Fitting a nanobody to pantetheine-phosphate adenylyltransferase

The site on this Bacillaceae enzyme posed a problem of mixed chemistry. Its helices and loops set hydrophobic side chains among amides and carboxylates, so a binder had to cover greasy surface without stranding polar groups. Every structure and binding effect described here was a computational prediction, not a measurement.

Target sequence: MKAIYPGSFDPITNGHIDIINRASEFFNEILVAGLVNSKKQYLFSTEERRQLIEQSFKDNKKVKVDTFEGLLVDYMKEHNYRAIIKGLRTVTD

Starting nanobody: QVQLVESGGGLVQPGGSLRLSCAASGFISNILFSYWVRQAPGKGPEWLSHMRRDSNTGKYTDSVKGRFTISRDNAKNTLYLQMNSLKPDDTAVYYCVAFVVGRRARYYWGQGTQVTVSS

In silico complex, binder last:
């Protein structure tokens, strides 16, 4: 089963890293999805944020990284994701 | 493990300058990014500036651009923040932060150093 973890990740934090690594024990794949809002100023560029996420999970083959603009629901339909990792809990479902 | 120790904070008048230092020790070859982060009373952390290990160029948030300069002395394993034209709004605890990779990536934080800008 695949799941998505959306966020701005400006930057990704130790809390994010811990939650995603723990969640990878329950899913076959986790997509860490960086949301891009063109009206928002970020400390880190989209590429820098992507690099931080990629480096955070380089030793976890279940974690994939992408960035997107637009509605999360549309992205999930297009890429066939049905599960969202919510909050700090990895077993709420 | 990486240890980070900040120094150089203190009381300074508006318009003044301070230079913060961050001495790094431990498995420092695994640091990919080094940061300065500040936290004012009652506010969340503000990520001010960073350097990549493989670059001599610093990046800055708009609130400090042109006033603050991040630099690094690789021979001394020390990160610096030169702070000029200080304002009362710059009053905060300033932290050195390192993004360290290994089996699992993690941020390591120093203890922080207090900077107070007041007449």
């Amino acid at each position: 089963m695949k799941a998505i973890y959306p966020g701005s990740f400006d930057p990704i934090t130790n809390g994010h890293i811990d939650i995603i690594n723990r969640a990878s024990e329950f899913f076959n794949e986790i997509l860490v999805a960086g949301l891009v809002n063109s009206k928002k100023q970020y400390l880190f560029s989209t590429e820098e944020r992507r690099q931080l996420i990629e480096q955070s999970f380089k030793d976890n083959k279940k974690v994939k990284v992408d960035t997107f603009e637009g509605l999360l629901v549309d992205y999930m339909k297009e890429h066939n994701y049905r599960a969202i990792i919510k909050g700090l809990r990895t077993v709420t479902d | 493990q990486v240890q980070l120790v900040e120094s150089g904070g203190g009381l300074v008048q508006p318009g003044g300058s301070l230079r913060l230092s961050c001495a790094a020790s431990g498995f420092i070859s695994n640091i990919l990014f080094s940061y300065w982060v500040r936290q004012a009373p009652g506010k969340g952390p503000e990520w001010l500036s960073h350097m990549r290990r493989d670059s001599n160029t610093g990046k800055y948030t708009d609130s400090v651009k042109g006033r603050f300069t991040i630099s690094r002395d690789n021979a001394k394993n020390t990160l610096y923040l030169q702070m000029n034209s200080l304002k009362p709004d710059d009053t905060a605890v300033y932290y050195c932060v390192a993004f360290v990779v290994g089996r699992r990536a993690r941020y390591y934080w120093g203890q922080g150093t207090q900077v107070t800008v007041s007449s």

Numbering runs sequentially along each chain rather than by an antibody scheme, and residues belong to the binder unless called the target's. Each round mutated the parent, the best design so far. The starting nanobody had no reliable binding pose.

1. The first mutation was F to M at position 99, in CDR3, where no contacts could yet be assigned. Predicted affinity declined. The flexible thioether left the pose unresolved, so no structural explanation was available.

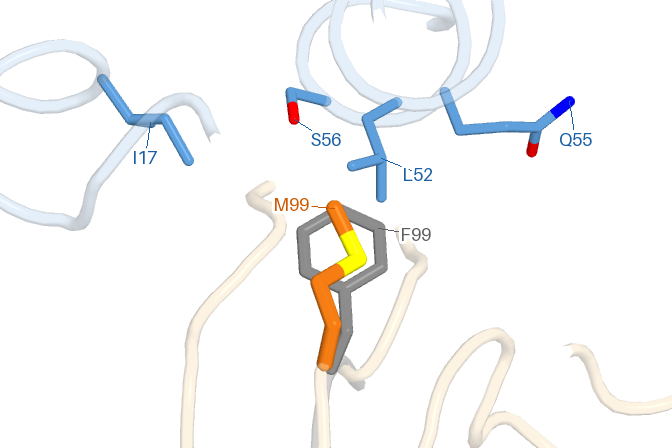
F to M at position 99 near target I17, L52, Q55 and S56, with the old side chain gray, the new one orange and target residues blue. Only one of the repeated predictions is pictured each time, with dashes for its possible hydrogen bonds; the text goes by what most predictions agree on, which may be fewer bonds.

2. R to H at position 52, in CDR2, was combined with G to E at 102 and R to Y at 103, in CDR3; none had defined partners. The calculation read as a loss in affinity. The set made the binder less positive, but with no settled pose, the cause remained unknown.

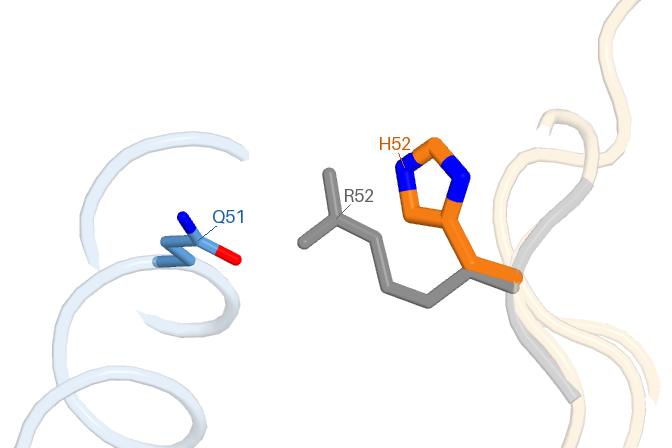
R to H at position 52, with target Q51.

3. F to N at position 33 replaced a CDR1 ring that had no assigned contacts. The variant was a predicted improvement and became the parent. A credible pose emerged, although N33 only grazed target L52. The position may have preferred a side chain able to hydrogen-bond, but that faint contact did not explain the gain.

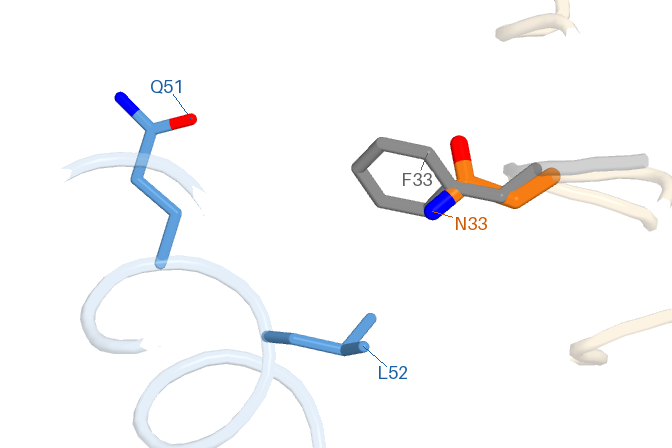
F to N at position 33, with target Q51 and L52.

4. F to L at position 99 removed a ring that now rested on target L52 and S56. Binding was expected to weaken greatly. The pose dissolved, suggesting that this helical surface needed a broad aromatic face; methionine had also fallen short here.

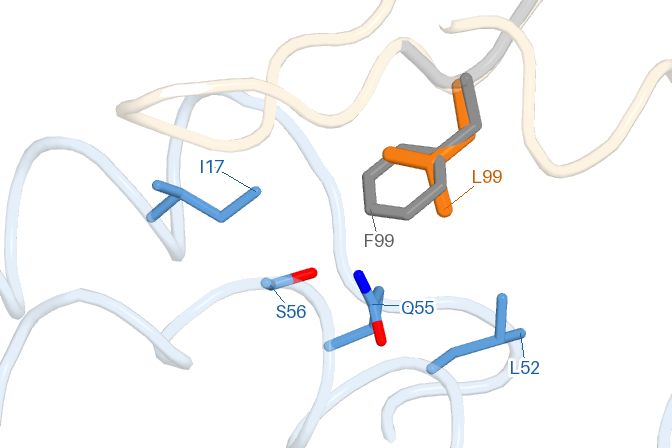
F to L at position 99, with target I17, L52, Q55 and S56.

5. Y to L at position 107 altered a CDR3 residue that lay against target I12, T13 and N14. Its side chain hydrogen-bonded to the target's I12 backbone, and its main chain to target N14. Carrying leucine, the binder was severely impaired in predicted binding. No dependable pose remained, perhaps because a hydrocarbon side chain could not satisfy that backbone.

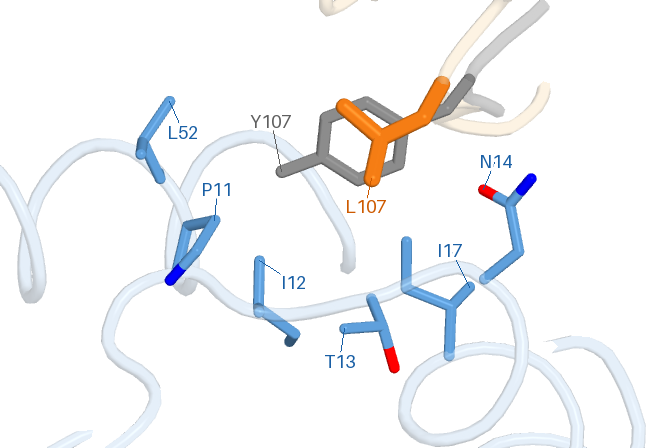
Y to L at position 107, with target P11, I12, T13, N14, I17 and L52.

6. G to A at position 102 added a methyl group where glycine had brushed target D59. It produced essentially no change in computed binding, and the parent was kept. A102 skimmed target K58 and D59, while R106 lost its packing on target N14 and its salt bridge to target D18, apparently at little net cost.

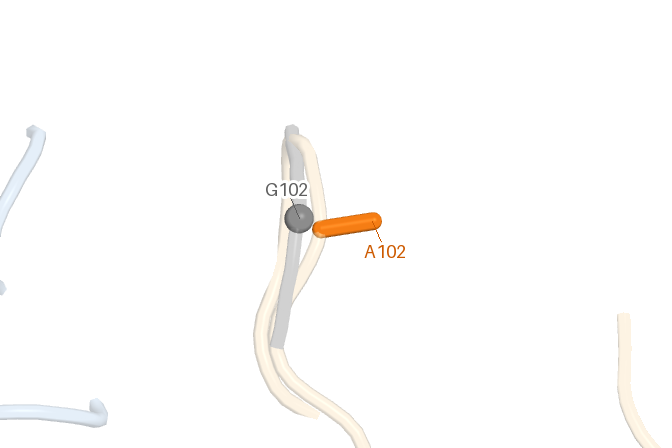
G to A at position 102, with no target residue near enough to draw.

7. R to S at position 103 shortened a side chain in marginal contact with target D59. Predicted affinity held about steady. Serine made the same slight contact, implying that arginine's charge had gained little from the nearby carboxylate.

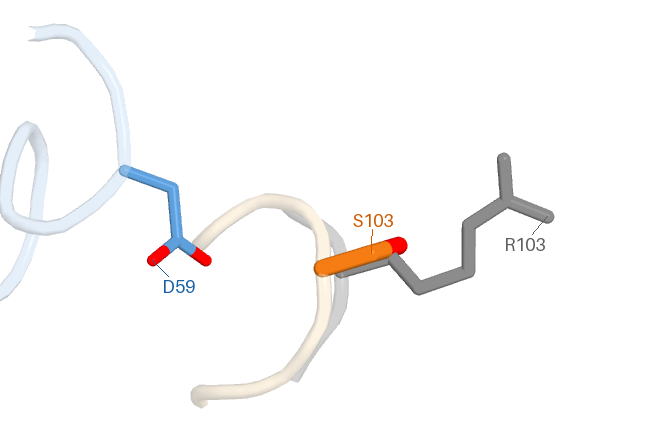
R to S at position 103, with target D59.

8. R to H at position 103 put an imidazole at that same glancing contact with target D59. The model indicated no real difference. Histidine also just reached the aspartate, as would suit a peripheral position, and the parent retained arginine.

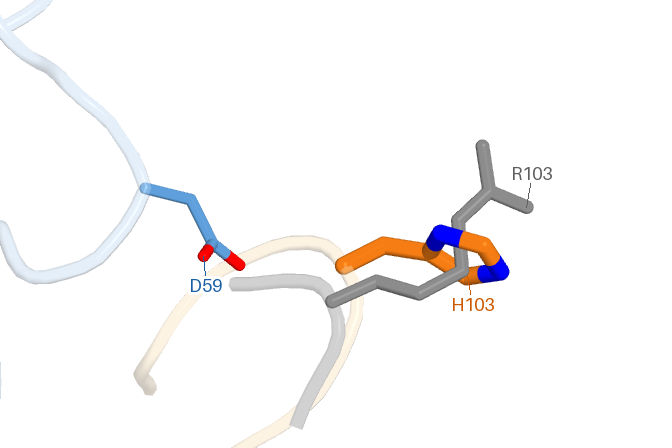
R to H at position 103, with target D59.

9. K to T at position 59, in CDR2, accompanied R to Y at 103 and A to Y at 105. K59 had formed a salt bridge with target E48, R103 had grazed target D59, and A105 had sat against target S56. The prediction was a steep regression. The pose was lost; crowding at 105 was plausible, but could not be separated from the other mutations.

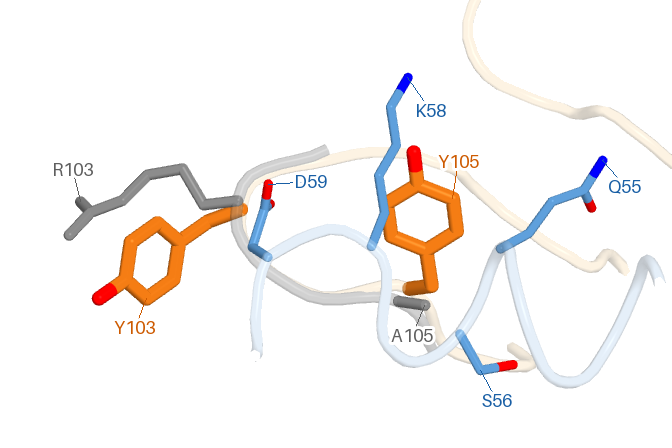
A to Y at position 105 and R to Y at 103, with target Q55, S56, K58 and D59.

10. R to Y at position 53 joined F to L at 99 and V to S at 101. R53 had no persistent partner, F99 lay on target L52 and S56, and V101 brushed target Q55 and K58. Modelled binding weakened sharply, and no pose held. Leucine at 99 had done as much alone, so the other mutations could not be judged.

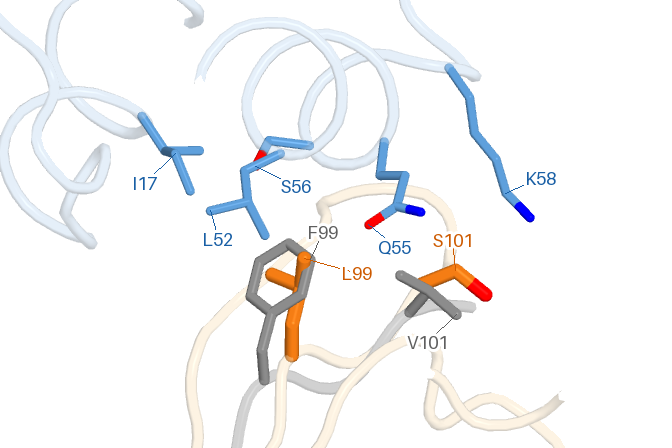
F to L at position 99 and V to S at 101, with target I17, L52, Q55, S56 and K58.

11. I to T at position 28, in CDR1, came with K to Y at 59 and Y to N at 107. I28 had no regular contact, K59 paired with target E48, and Y107 packed and hydrogen-bonded along target I12 to N14. The variant was improved in predicted binding and became the parent. N107 kept both hydrogen bonds without the ring's packing, Y59 only skimmed target L43 and E48, and T28 remained unengaged. H50 gained packing and a backbone hydrogen bond at target L43, while F99 left target S56. No single mutation could be credited, but an amide seemed sufficient at 107.

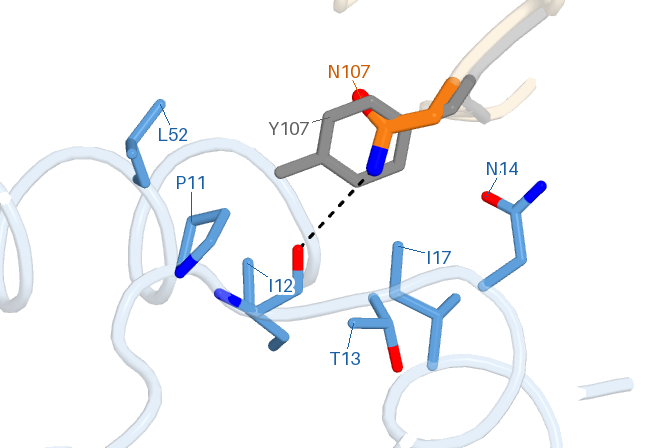
Y to N at position 107, with target P11, I12, T13, N14, I17 and L52.

12. Y to A at position 35, in CDR1, was combined with G to L at 102 and R to I at 106. Y35 had packed against target F44, G102 had bordered target K58 and D59, and R106 had met target N14 and formed a salt bridge with target D18. Together they produced a large computed loss, with no credible pose. Removing the ring, removing the charge or adding bulk could each have contributed.

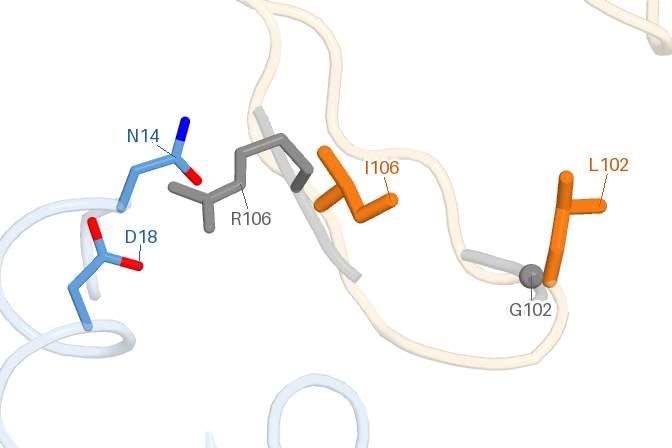
R to I at position 106 and G to L at 102, with target N14 and D18.

13. Y to G at position 35 deleted the side chain lying against target F44. Predicted affinity fell steeply. The pose again disappeared, suggesting that this aromatic contact anchored the complex, although glycine might also have loosened the binder's fold.

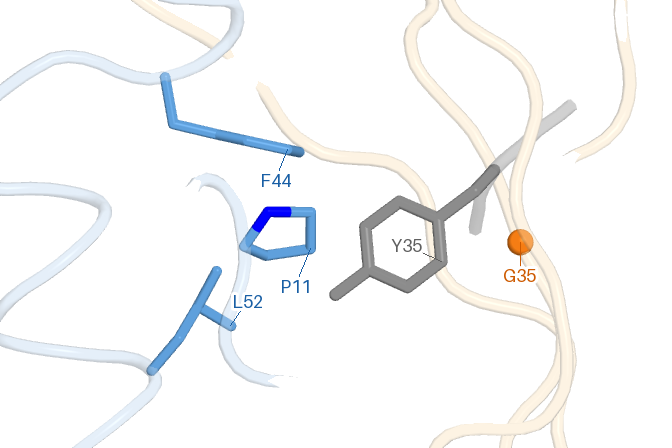
Y to G at position 35, with target P11, F44 and L52.

14. N to H at position 107 changed the residue bonded to target N14 and the target's I12 backbone. The calculation pointed to a heavy loss in affinity, without a trustworthy pose. Histidine can donate hydrogen bonds, so it perhaps presented its donor at a less suitable distance or angle than tyrosine or asparagine.

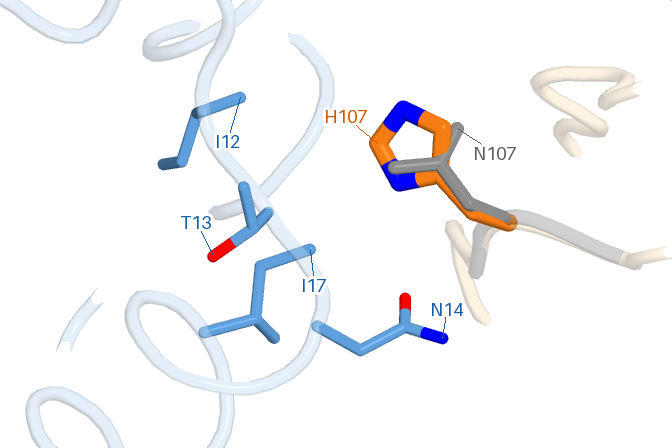
N to H at position 107, laid onto the parent's pose, with target I12, T13, N14 and I17.

15. N to Y at position 33 enlarged a residue that just reached target F44 and L52. This was a large predicted improvement, and the variant became the parent. Y33 packed against target F44, E48 and L52 and hydrogen-bonded to target Q51. L32 shifted from target Q55 to Q51, H50 exchanged its hydrogen bond to target L43 for bonding and packing with target E48, and A105 left target S56. The ring probably covered hydrophobic surface while the hydroxyl, absent from the original phenylalanine, satisfied a polar neighbor.

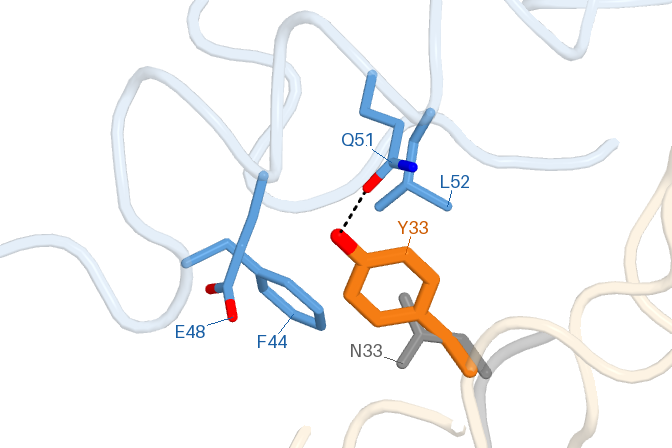
N to Y at position 33, with target F44, E48, Q51 and L52.

16. L to F at position 32 altered the CDR1 residue resting on target Q51. Binding was expected to weaken. F32 lay against target Q55 instead, and R52 lost its packing on target E48, suggesting that the larger ring disturbed the surrounding fit.

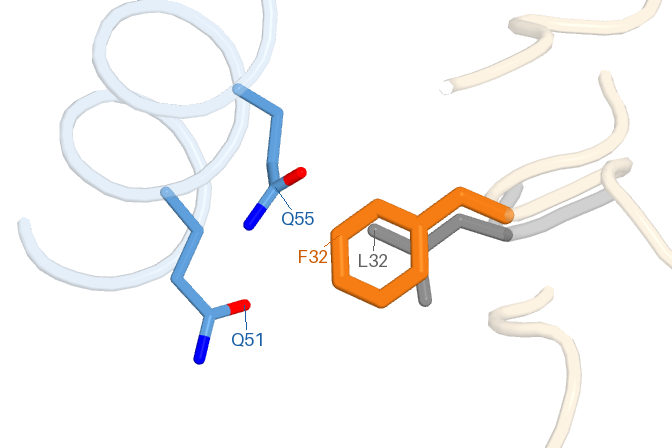
L to F at position 32, with target Q51 and Q55.

17. Y to H at position 33 shrank the ring that spanned target F44, E48 and L52 and bonded to target Q51. The binder was greatly impaired in modelled binding. H33 retained only target L52, probably being too short to bridge the patch. A105 regained target S56, but L32 lost target Q51 and H50 lost target E48.

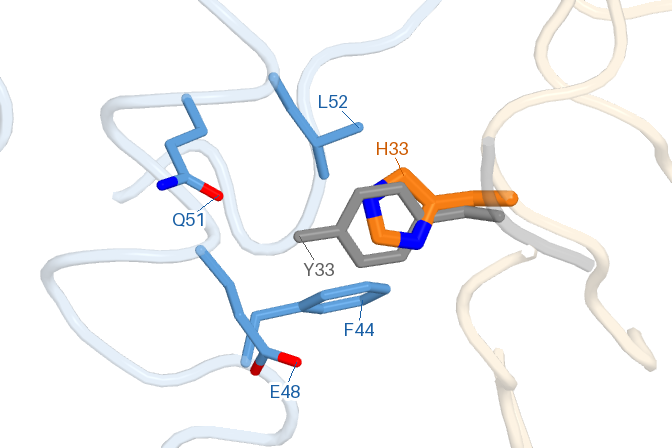
Y to H at position 33, with target F44, E48, Q51 and L52.

18. Y to W at position 33 came with R to P at 104 and N to F at 107. Y33 had engaged target F44, E48, Q51 and L52, R104 had no lasting partner, and N107 had bonded to target I12 and N14. The set produced a large predicted loss. W33 packed on target Q51, L52 and Q55 without a hydrogen bond, and P104 grazed target I17 and N21. F107 packed on target I12 and N14 but kept only its main-chain bond. Among other shifts, W47 gained packing on target F44, while H50 lost it on target L43 and E48. New packing apparently failed to repay the missing bonds, though no mutation could be blamed alone.

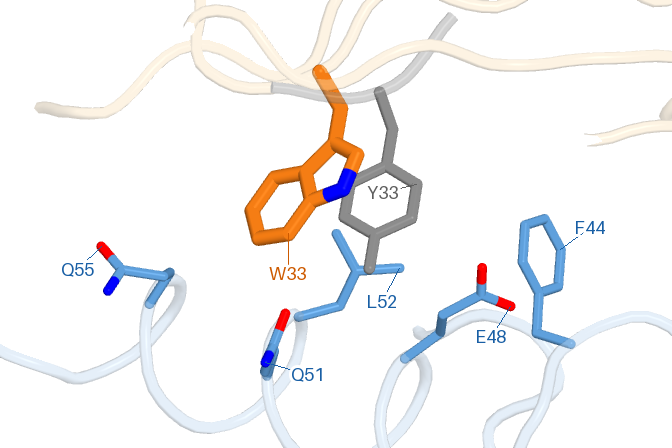
Y to W at position 33, with target F44, E48, Q51, L52 and Q55.

The best design came from round 15 and carried T28, Y33, Y59 and N107. It had a confidently modelled interface and far better predicted binding than the start.

Final nanobody: QVQLVESGGGLVQPGGSLRLSCAASGFTSNILYSYWVRQAPGKGPEWLSHMRRDSNTGYYTDSVKGRFTISRDNAKNTLYLQMNSLKPDDTAVYYCVAFVVGRRARNYWGQGTQVTVSS

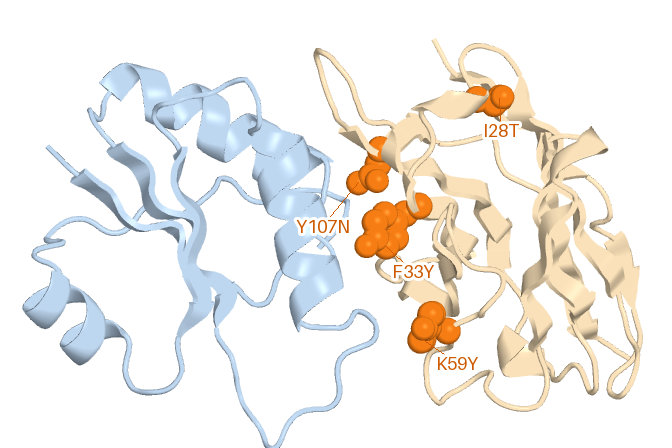
The final complex, with the target pale blue, the binder pale orange and side chains differing from the start as orange spheres.

The predictions favored aromatic packing joined to well-placed hydrogen bonds. They preferred tyrosine at 33 to span target F44, E48, Q51 and L52, tyrosine at 35 against target P11 and F44, and phenylalanine at 99 against target L52 and Q55. Position 107 suited a donor able to reach the target's I12 backbone, as asparagine and tyrosine did, and position 32 suited leucine over phenylalanine.

Around this core, framework W47 covered target P11 and T13, H50 and R52 met target E48, V101 rested on target Q55, and R106 paired with target D18, though their individual worth was not isolated. Alanine at 102 and serine or histidine at 103 were tolerated without benefit. The predictions argued against stripping the rings from 35 or 99, placing histidine at 33 or 107, or substituting a purely hydrophobic side chain at 107.